# Substitutions in a nanobody against a Streptomyces peptidase inhibitor

The target was a family I36 peptidase inhibitor from Streptomyces.

Target sequence: MTLAMAGGVSVAAQATAVASSGSATVRAAADTCAYPYVCFFKNGVKIGQFKDVTSTWQNLPSKPSGPGLVVQNTRNDDVAYIRWSGGATTCIPPKSSFTVSSGTLTGVRISSAATC

Starting nanobody, numbered sequentially along the chain: EVQLVESGGGLVQAGGSLRLFCAASGFTFSDYAFAWLRQAPGKRREWVAYINTAGDTMYADSVRDRFTISRDNAKNTVSLQMNSLKPEDTAIYFCAARLPTPSGTVDFNSPGVHWGQGTQVTVSS

Folding the sequences together gives this model.
Amino acid sequence: MTLAMAGGVSVAAQATAVASSGSATVRAAADTCAYPYVCFFKNGVKIGQFKDVTSTWQNLPSKPSGPGLVVQNTRNDDVAYIRWSGGATTCIPPKSSFTVSSGTLTGVRISSAATC
Amino acid sequence: EVQLVESGGGLVQAGGSLRLFCAASGFTFSDYAFAWLRQAPGKRREWVAYINTAGDTMYADSVRDRFTISRDNAKNTVSLQMNSLKPEDTAIYFCAARLPTPSGTVDFNSPGVHWGQGTQVTVSS
Repeated sequence: MTLAMAGGVSVAAQATAVASSGSATVRAAADTCAYPYVCFFKNGVKIGQFKDVTSTWQNLPSKPSGPGLVVQNTRNDDVAYIRWSGGATTCIPPKSSFTVSSGTLTGVRISSAATC
Repeated sequence: EVQLVESGGGLVQAGGSLRLFCAASGFTFSDYAFAWLRQAPGKRREWVAYINTAGDTMYADSVRDRFTISRDNAKNTVSLQMNSLKPEDTAIYFCAARLPTPSGTVDFNSPGVHWGQGTQVTVSS
């Protein structure tokens, strides 16, 4: 299991972790995408992040979908490939952020390739 | 022969709208995924919008909620509706097409990608 914090239910849709001092510290870190991560946000809430360059797919077990799904690649010289539920793949360039408006993602793979 | 021909570019004032079209011929249109990319003077070509055969769509954050990609399999066209245009949207816009690949590495620089010659969009302030 990758990135599910407590339960998938409380992550993106509910914003239930509102405004405690300890929660604020955790939320601040969880709400940003720090180098060298590739991060996934649903409606502004981070639902996963990945940093390893791999030759195989890393699964997104929550299978997030648009609308409101953002993929942010903070890496300087590495692309991130995302895999759609239908099997197609798309390349996310370094230093970029994209919003999925329709469709479901099932995987990510960070590559040492510098450009898409 | 495979061809992609972009049209609809032009000069528009900031806040205005344009609709770009990409007419495709020489291949089975419904089998291909499409993207719009753009290149501003002195900058690298960048992704703008993506649509595949399943109707999955994705947009660069810089154009989110302002641009809409769509495809019309009956007319063999892909379009990009561009609203709320800004001077920073000024660029040559390219249509690109490729067959979707199975699981694995895919980019638009691979040999299977077809490109149009581009259409200029200029947004004046």

All structures and binding outcomes here are predictions, with no affinity measurements behind them.

1. The first round combined M58->I in the binder's CDR2 with T105->L in CDR3. M58 lay against target I82, W84, T90, I92, F98 and V100, while T105 grazed target T89 and R109. The pair was predicted to be strongly deleterious, leaving the starting design as the current lead. The variant could not be placed reliably on the target, so no contacts explained the loss.

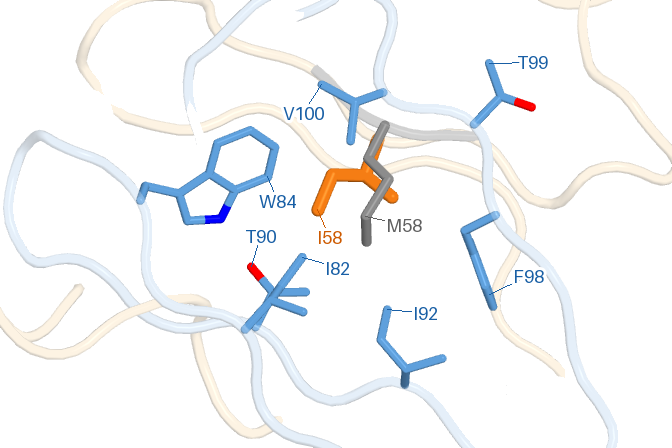
M58->I overlaid on the starting pose, with the old side chain gray, the new one orange and target residues, including W84, F98 and V100, blue. Here and below, any dashes link polar atoms that lie close in one sampled model; the description keeps to bonds found in a majority of the models.

2. Next, A54->G accompanied M58->I in CDR2. Binder A54 had no lasting contact with the target, whereas M58 covered the largely hydrophobic patch around target W84 and F98. This combination was also predicted to be strongly deleterious, and its binding mode was uncertain. Glycine may have loosened the loop, but its effect could not be separated from that of isoleucine.

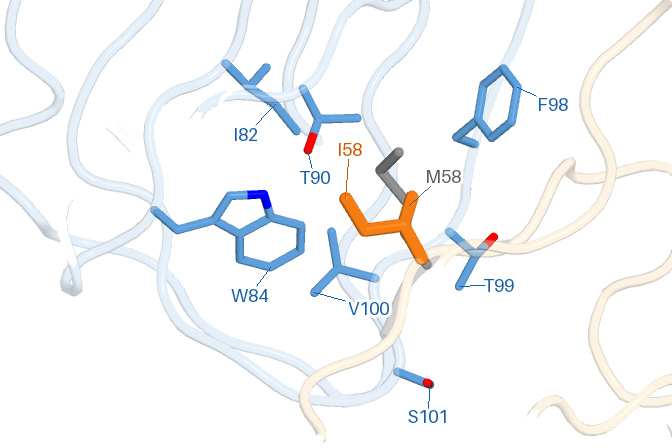
M58->I overlaid on the starting pose, beside target I82, W84, F98 and V100.

3. Y50->T and T57->Y changed two CDR2 contacts. Y50 rested on target W84, and T57 hydrogen-bonded to target S101 and S102 through both backbone and side chain. The substitutions were predicted to be highly deleterious. No dependable complex emerged, but threonine plausibly left W84 less covered, while a bulky tyrosine may have disturbed the close backbone pairing.

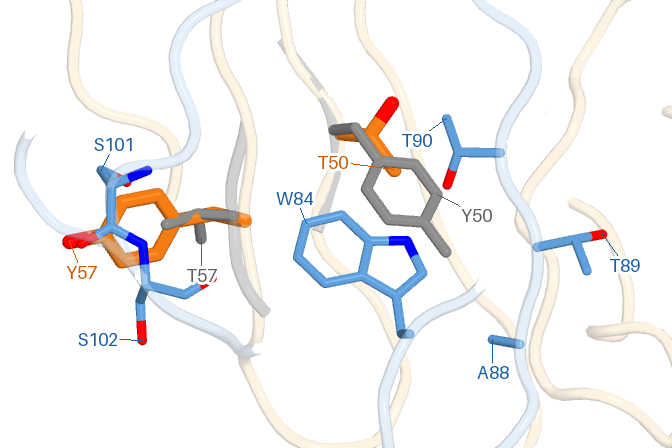
Y50->T and T57->Y on the starting pose, with target W84, S101 and S102.

4. This round introduced N52->D, G55->S, Y59->F and G104->A. N52 brushed target W84 and A88, and G55 brushed target S102. Y59 paired backbones with target T99 and leaned on S101, while the G104 backbone hydrogen-bonded to target T89. The set was predicted to be strongly deleterious and gave no reliable pose. Replacing two glycines may have restricted the loops, since glycine allows backbone angles that other residues disfavor.

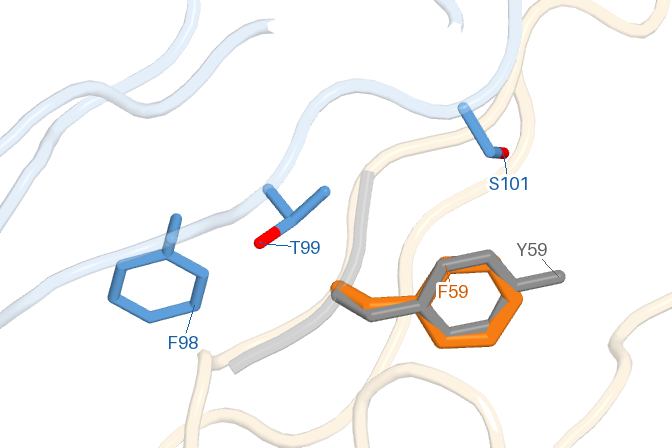
Y59->F on the starting pose, near target F98, T99 and S101.

5. D56->L, Y59->Q, T101->W and T105->S were tried together. D56 sat against target W84 and G103, and Y59 against target T99 and S101. In CDR3, T101 had no stable partner, and T105 only skimmed target T89 and R109. The result was predicted to be severely deleterious. With four substitutions and no trustworthy placement, the cause remained open.

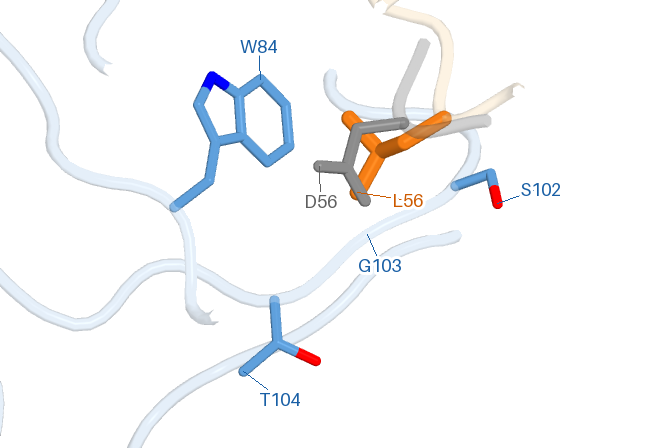
D56->L superimposed on the starting pose, among target W84, S102, G103 and T104.

6. Y50->F and D56->H altered two binder residues that touched target W84, with D56 also reaching target G103. They were predicted to be deleterious, though less so than the earlier combinations. The new contacts were uncertain. The tyrosine hydroxyl or the aspartate's charge may have mattered, as phenylalanine lacks the first and histidine the second.

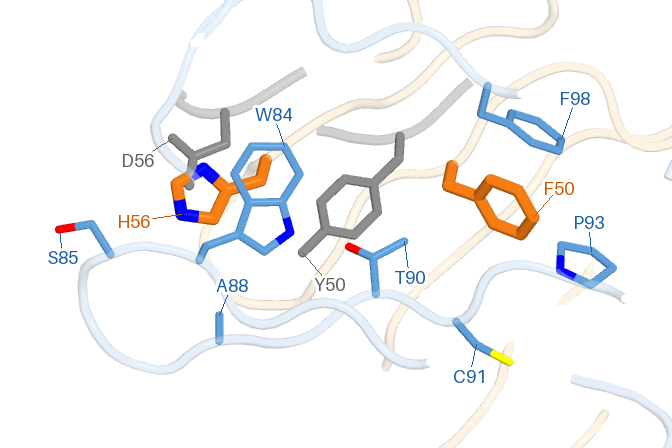
Y50->F and D56->H, shown with target W84, A88, T90 and F98.

7. The next substitutions were Y50->D, Y59->P, G104->K and N109->F. Y50 contacted target W84, while Y59, G104 and N109 hydrogen-bonded to target T99, T89 and C116, respectively. Together they were predicted to be strongly deleterious, and no clear binding mode remained. Proline has no backbone NH to donate and could have broken the pairing with T99, although any of the four might have contributed.

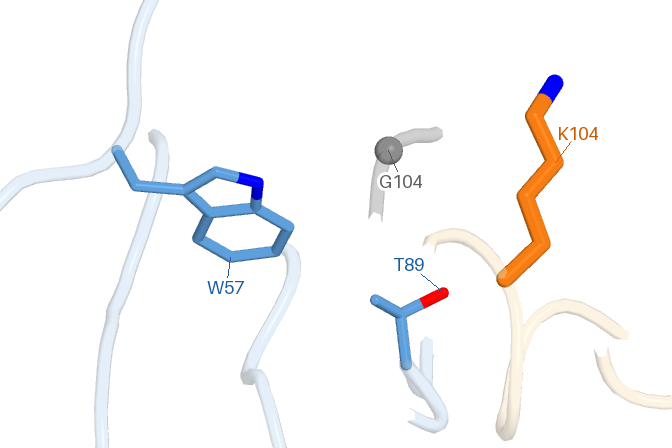
G104->K on the starting pose, beside target W57 and T89.

8. Y50->W was paired with S103->N in CDR3. Y50 lay on target W84, and S103 made glancing contact with target T89. The pair was predicted to be deleterious. Binder N103 still only grazed T89, while W50 settled against target T90 instead of W84. This suggested that the larger ring could not reproduce tyrosine's aromatic contact.

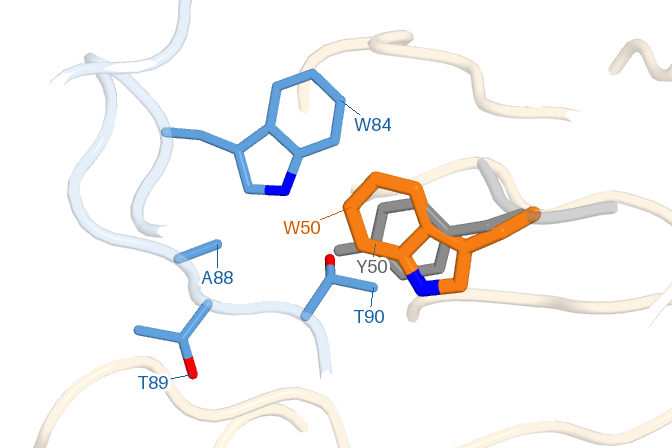
Y50->W with target W84, A88, T89 and T90.

9. M58->L came with P102->Y. M58 occupied the patch around target W84 and F98, and P102, in CDR3, lightly touched target G87 and T89. This round was predicted to be highly deleterious and yielded no credible pose. Leucine may have fitted the patch poorly, or CDR3 may have depended on proline's rigidity.

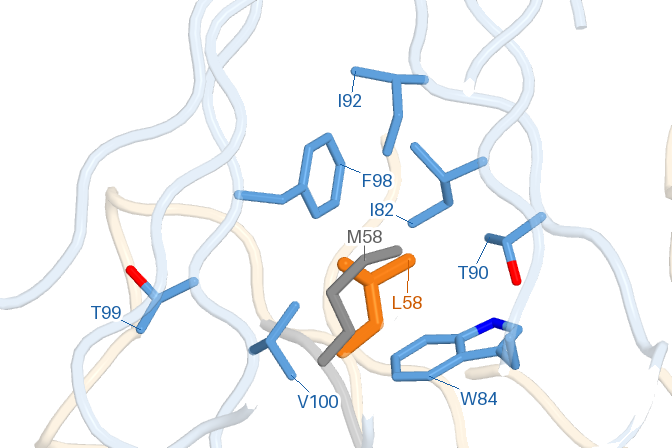
M58->L overlaid on the starting pose, near target W84, I92, F98 and V100.

10. Y50->S and D107->F replaced a CDR2 residue resting on target W84 and a CDR3 residue resting on target C116. Their joint effect was predicted to be strongly deleterious, so the starting design was still the current lead. No new contacts could be trusted, but loss of the Y50 ring was a plausible cause, consistent with rounds 3 and 7.

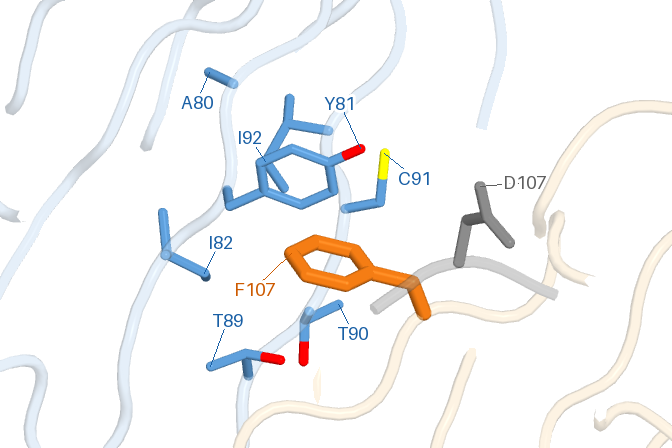
D107->F on the starting pose, with target Y81, T89 and C91.

11. G55->H was combined with D107->L. G55 skimmed target S102, and D107 lay against C116, the last residue of the target chain. The pair was predicted to be beneficial and became the current lead. H55 remained peripheral, whereas L107 packed against target Y81. Exchanging a carboxylate for a hydrophobic group beside that ring probably helped, though neither substitution was tested alone. Elsewhere, binder framework residue D61 lost its side-chain hydrogen bonds to target S97 and T99.

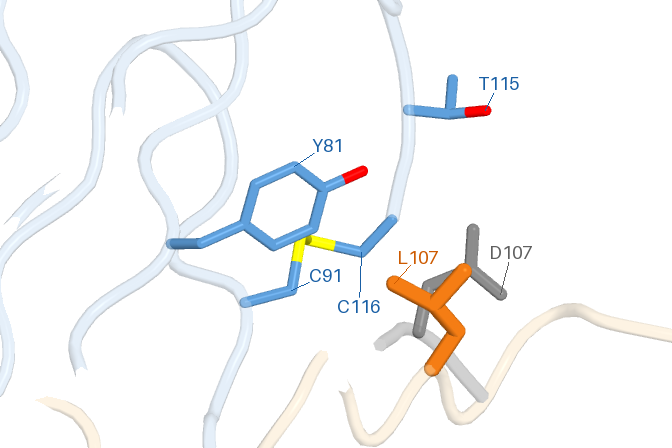
D107->L among target Y81, C91, T115 and C116.

12. T105->L and L107->T were made on this new background, where both old residues touched target Y81 and T105 also hydrogen-bonded to target T89. The exchange was predicted to be beneficial, and both substitutions joined H55 in the current lead. L105 lay against target W57 and Y81, T107 brushed target Y81 and C116, and binder D61 regained its lost hydrogen bonds. Position 105 may have offered leucine better access to the aromatic surface, offsetting the loss of its bonds to T89.

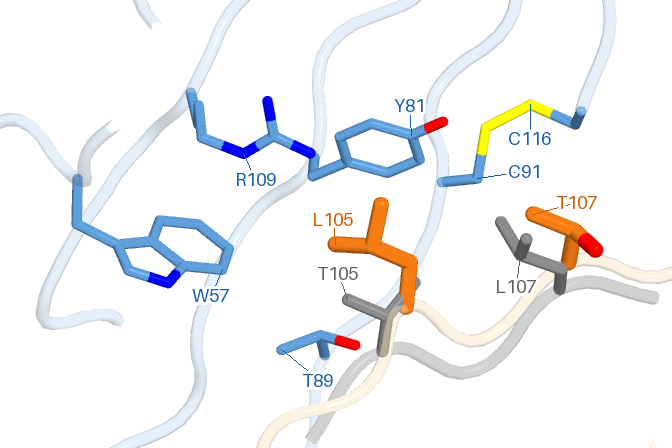
T105->L and L107->T with target W57, Y81, T89 and C116.

13. This round brought T53->D, M58->I, Y59->F and F108->M. T53 had no steady partner, M58 covered target W84, T90, I92, F98 and V100, Y59 met target T99 and S101, and F108 grazed target C116. The set was predicted to be beneficial, and all four entered the current lead. M108 now lay against C116 and formed a backbone hydrogen bond with it, a possible source of the gain. I58 contacted target W84, F98, T99 and V100, F59 kept tyrosine's contacts, and D53 still lacked a partner. Both I58 and L105 had featured in the loss of round 1, so their effect apparently depended on the surrounding sequence.

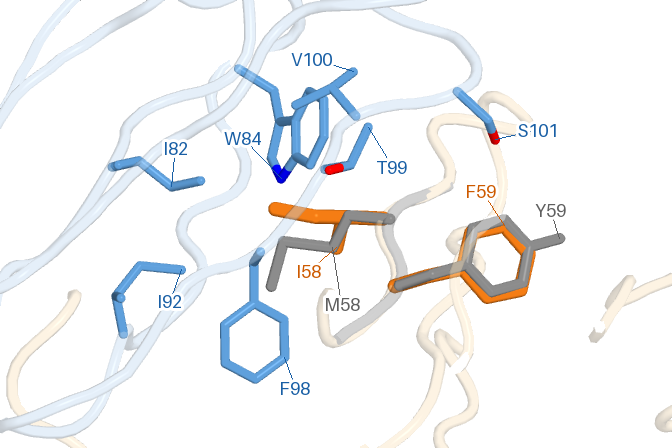
M58->I and Y59->F beside target W84, F98, T99, V100 and S101.

14. I58->R, G104->P, L105->P and M108->I followed. I58 sat on the patch around target F98, while G104, L105 and M108 engaged target T89, Y81 and C116, respectively. The combination was predicted to be severely deleterious and was not kept. No reliable complex was obtained. A charge on the hydrophobic patch could have been costly, as could consecutive prolines in CDR3.

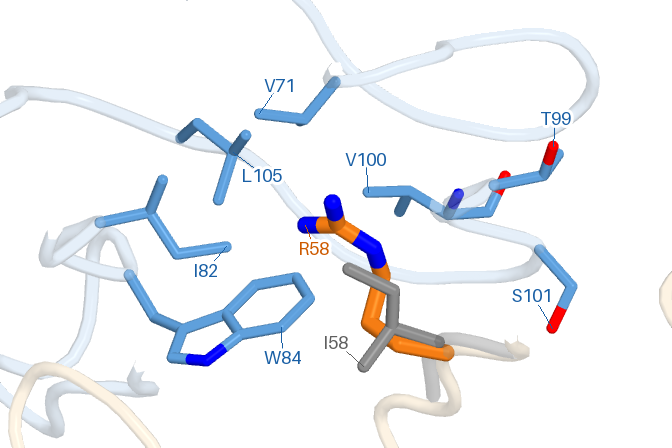
I58->R overlaid on the current lead's pose, near target I82, W84 and V100.

15. I58->W and T107->R enlarged two side chains. In the current lead, I58 touched target W84, F98, T99 and V100, and T107 rested on target C116. These substitutions were predicted to be strongly deleterious and were dropped. The placement was again uncertain, but tryptophan may have crowded the patch, or arginine may have been too long for its site.

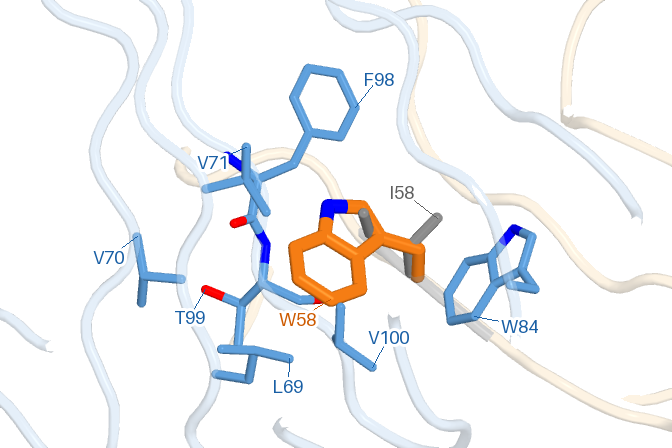
I58->W on the current lead's pose, with target V70, W84, F98 and V100.

The best design came from round 13 and was predicted to bind far better than the start. It carried T53->D, G55->H, M58->I, Y59->F, T105->L, D107->T and F108->M.

Final sequence: EVQLVESGGGLVQAGGSLRLFCAASGFTFSDYAFAWLRQAPGKRREWVAYINDAHDTIFADSVRDRFTISRDNAKNTVSLQMNSLKPEDTAIYFCAARLPTPSGLVTMNSPGVHWGQGTQVTVSS

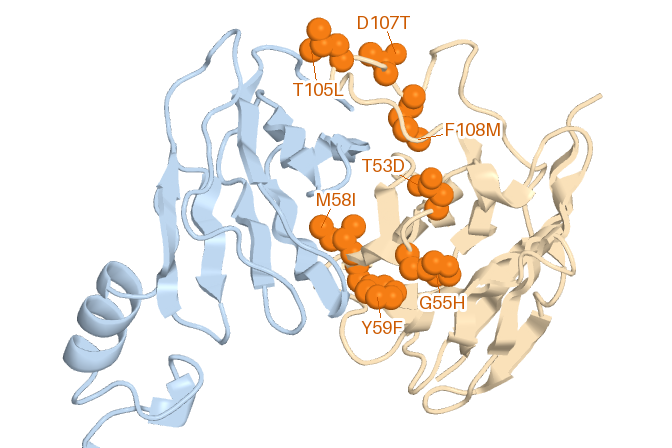
The final complex, with the target pale blue, the binder pale orange and side chains that differ from the start as orange spheres.

The predictions favored a binder whose T57, F59 and D61 paired backbones with the target strand from S97 to S102, supported by framework residues W47, A60 and R64. Polar side chains at binder positions 57 and 61 added hydrogen bonds, and either tyrosine or phenylalanine served at 59. The patch around target W84 and F98 suited a medium-sized hydrophobic residue at 58, methionine or, in a suitable background, isoleucine, alongside binder Y50 and D56.

In CDR3, the predictions favored glycine at 104 by target T89, leucine at 105 on target Y81, and an uncharged threonine at 107 with methionine at 108 by target C116. They disfavored every variant that replaced binder Y50, D56 or G104, put leucine, arginine or tryptophan at 58, or introduced proline at the interface. Because substitutions always came in groups, these preferences were firmer for the combinations than for any single residue.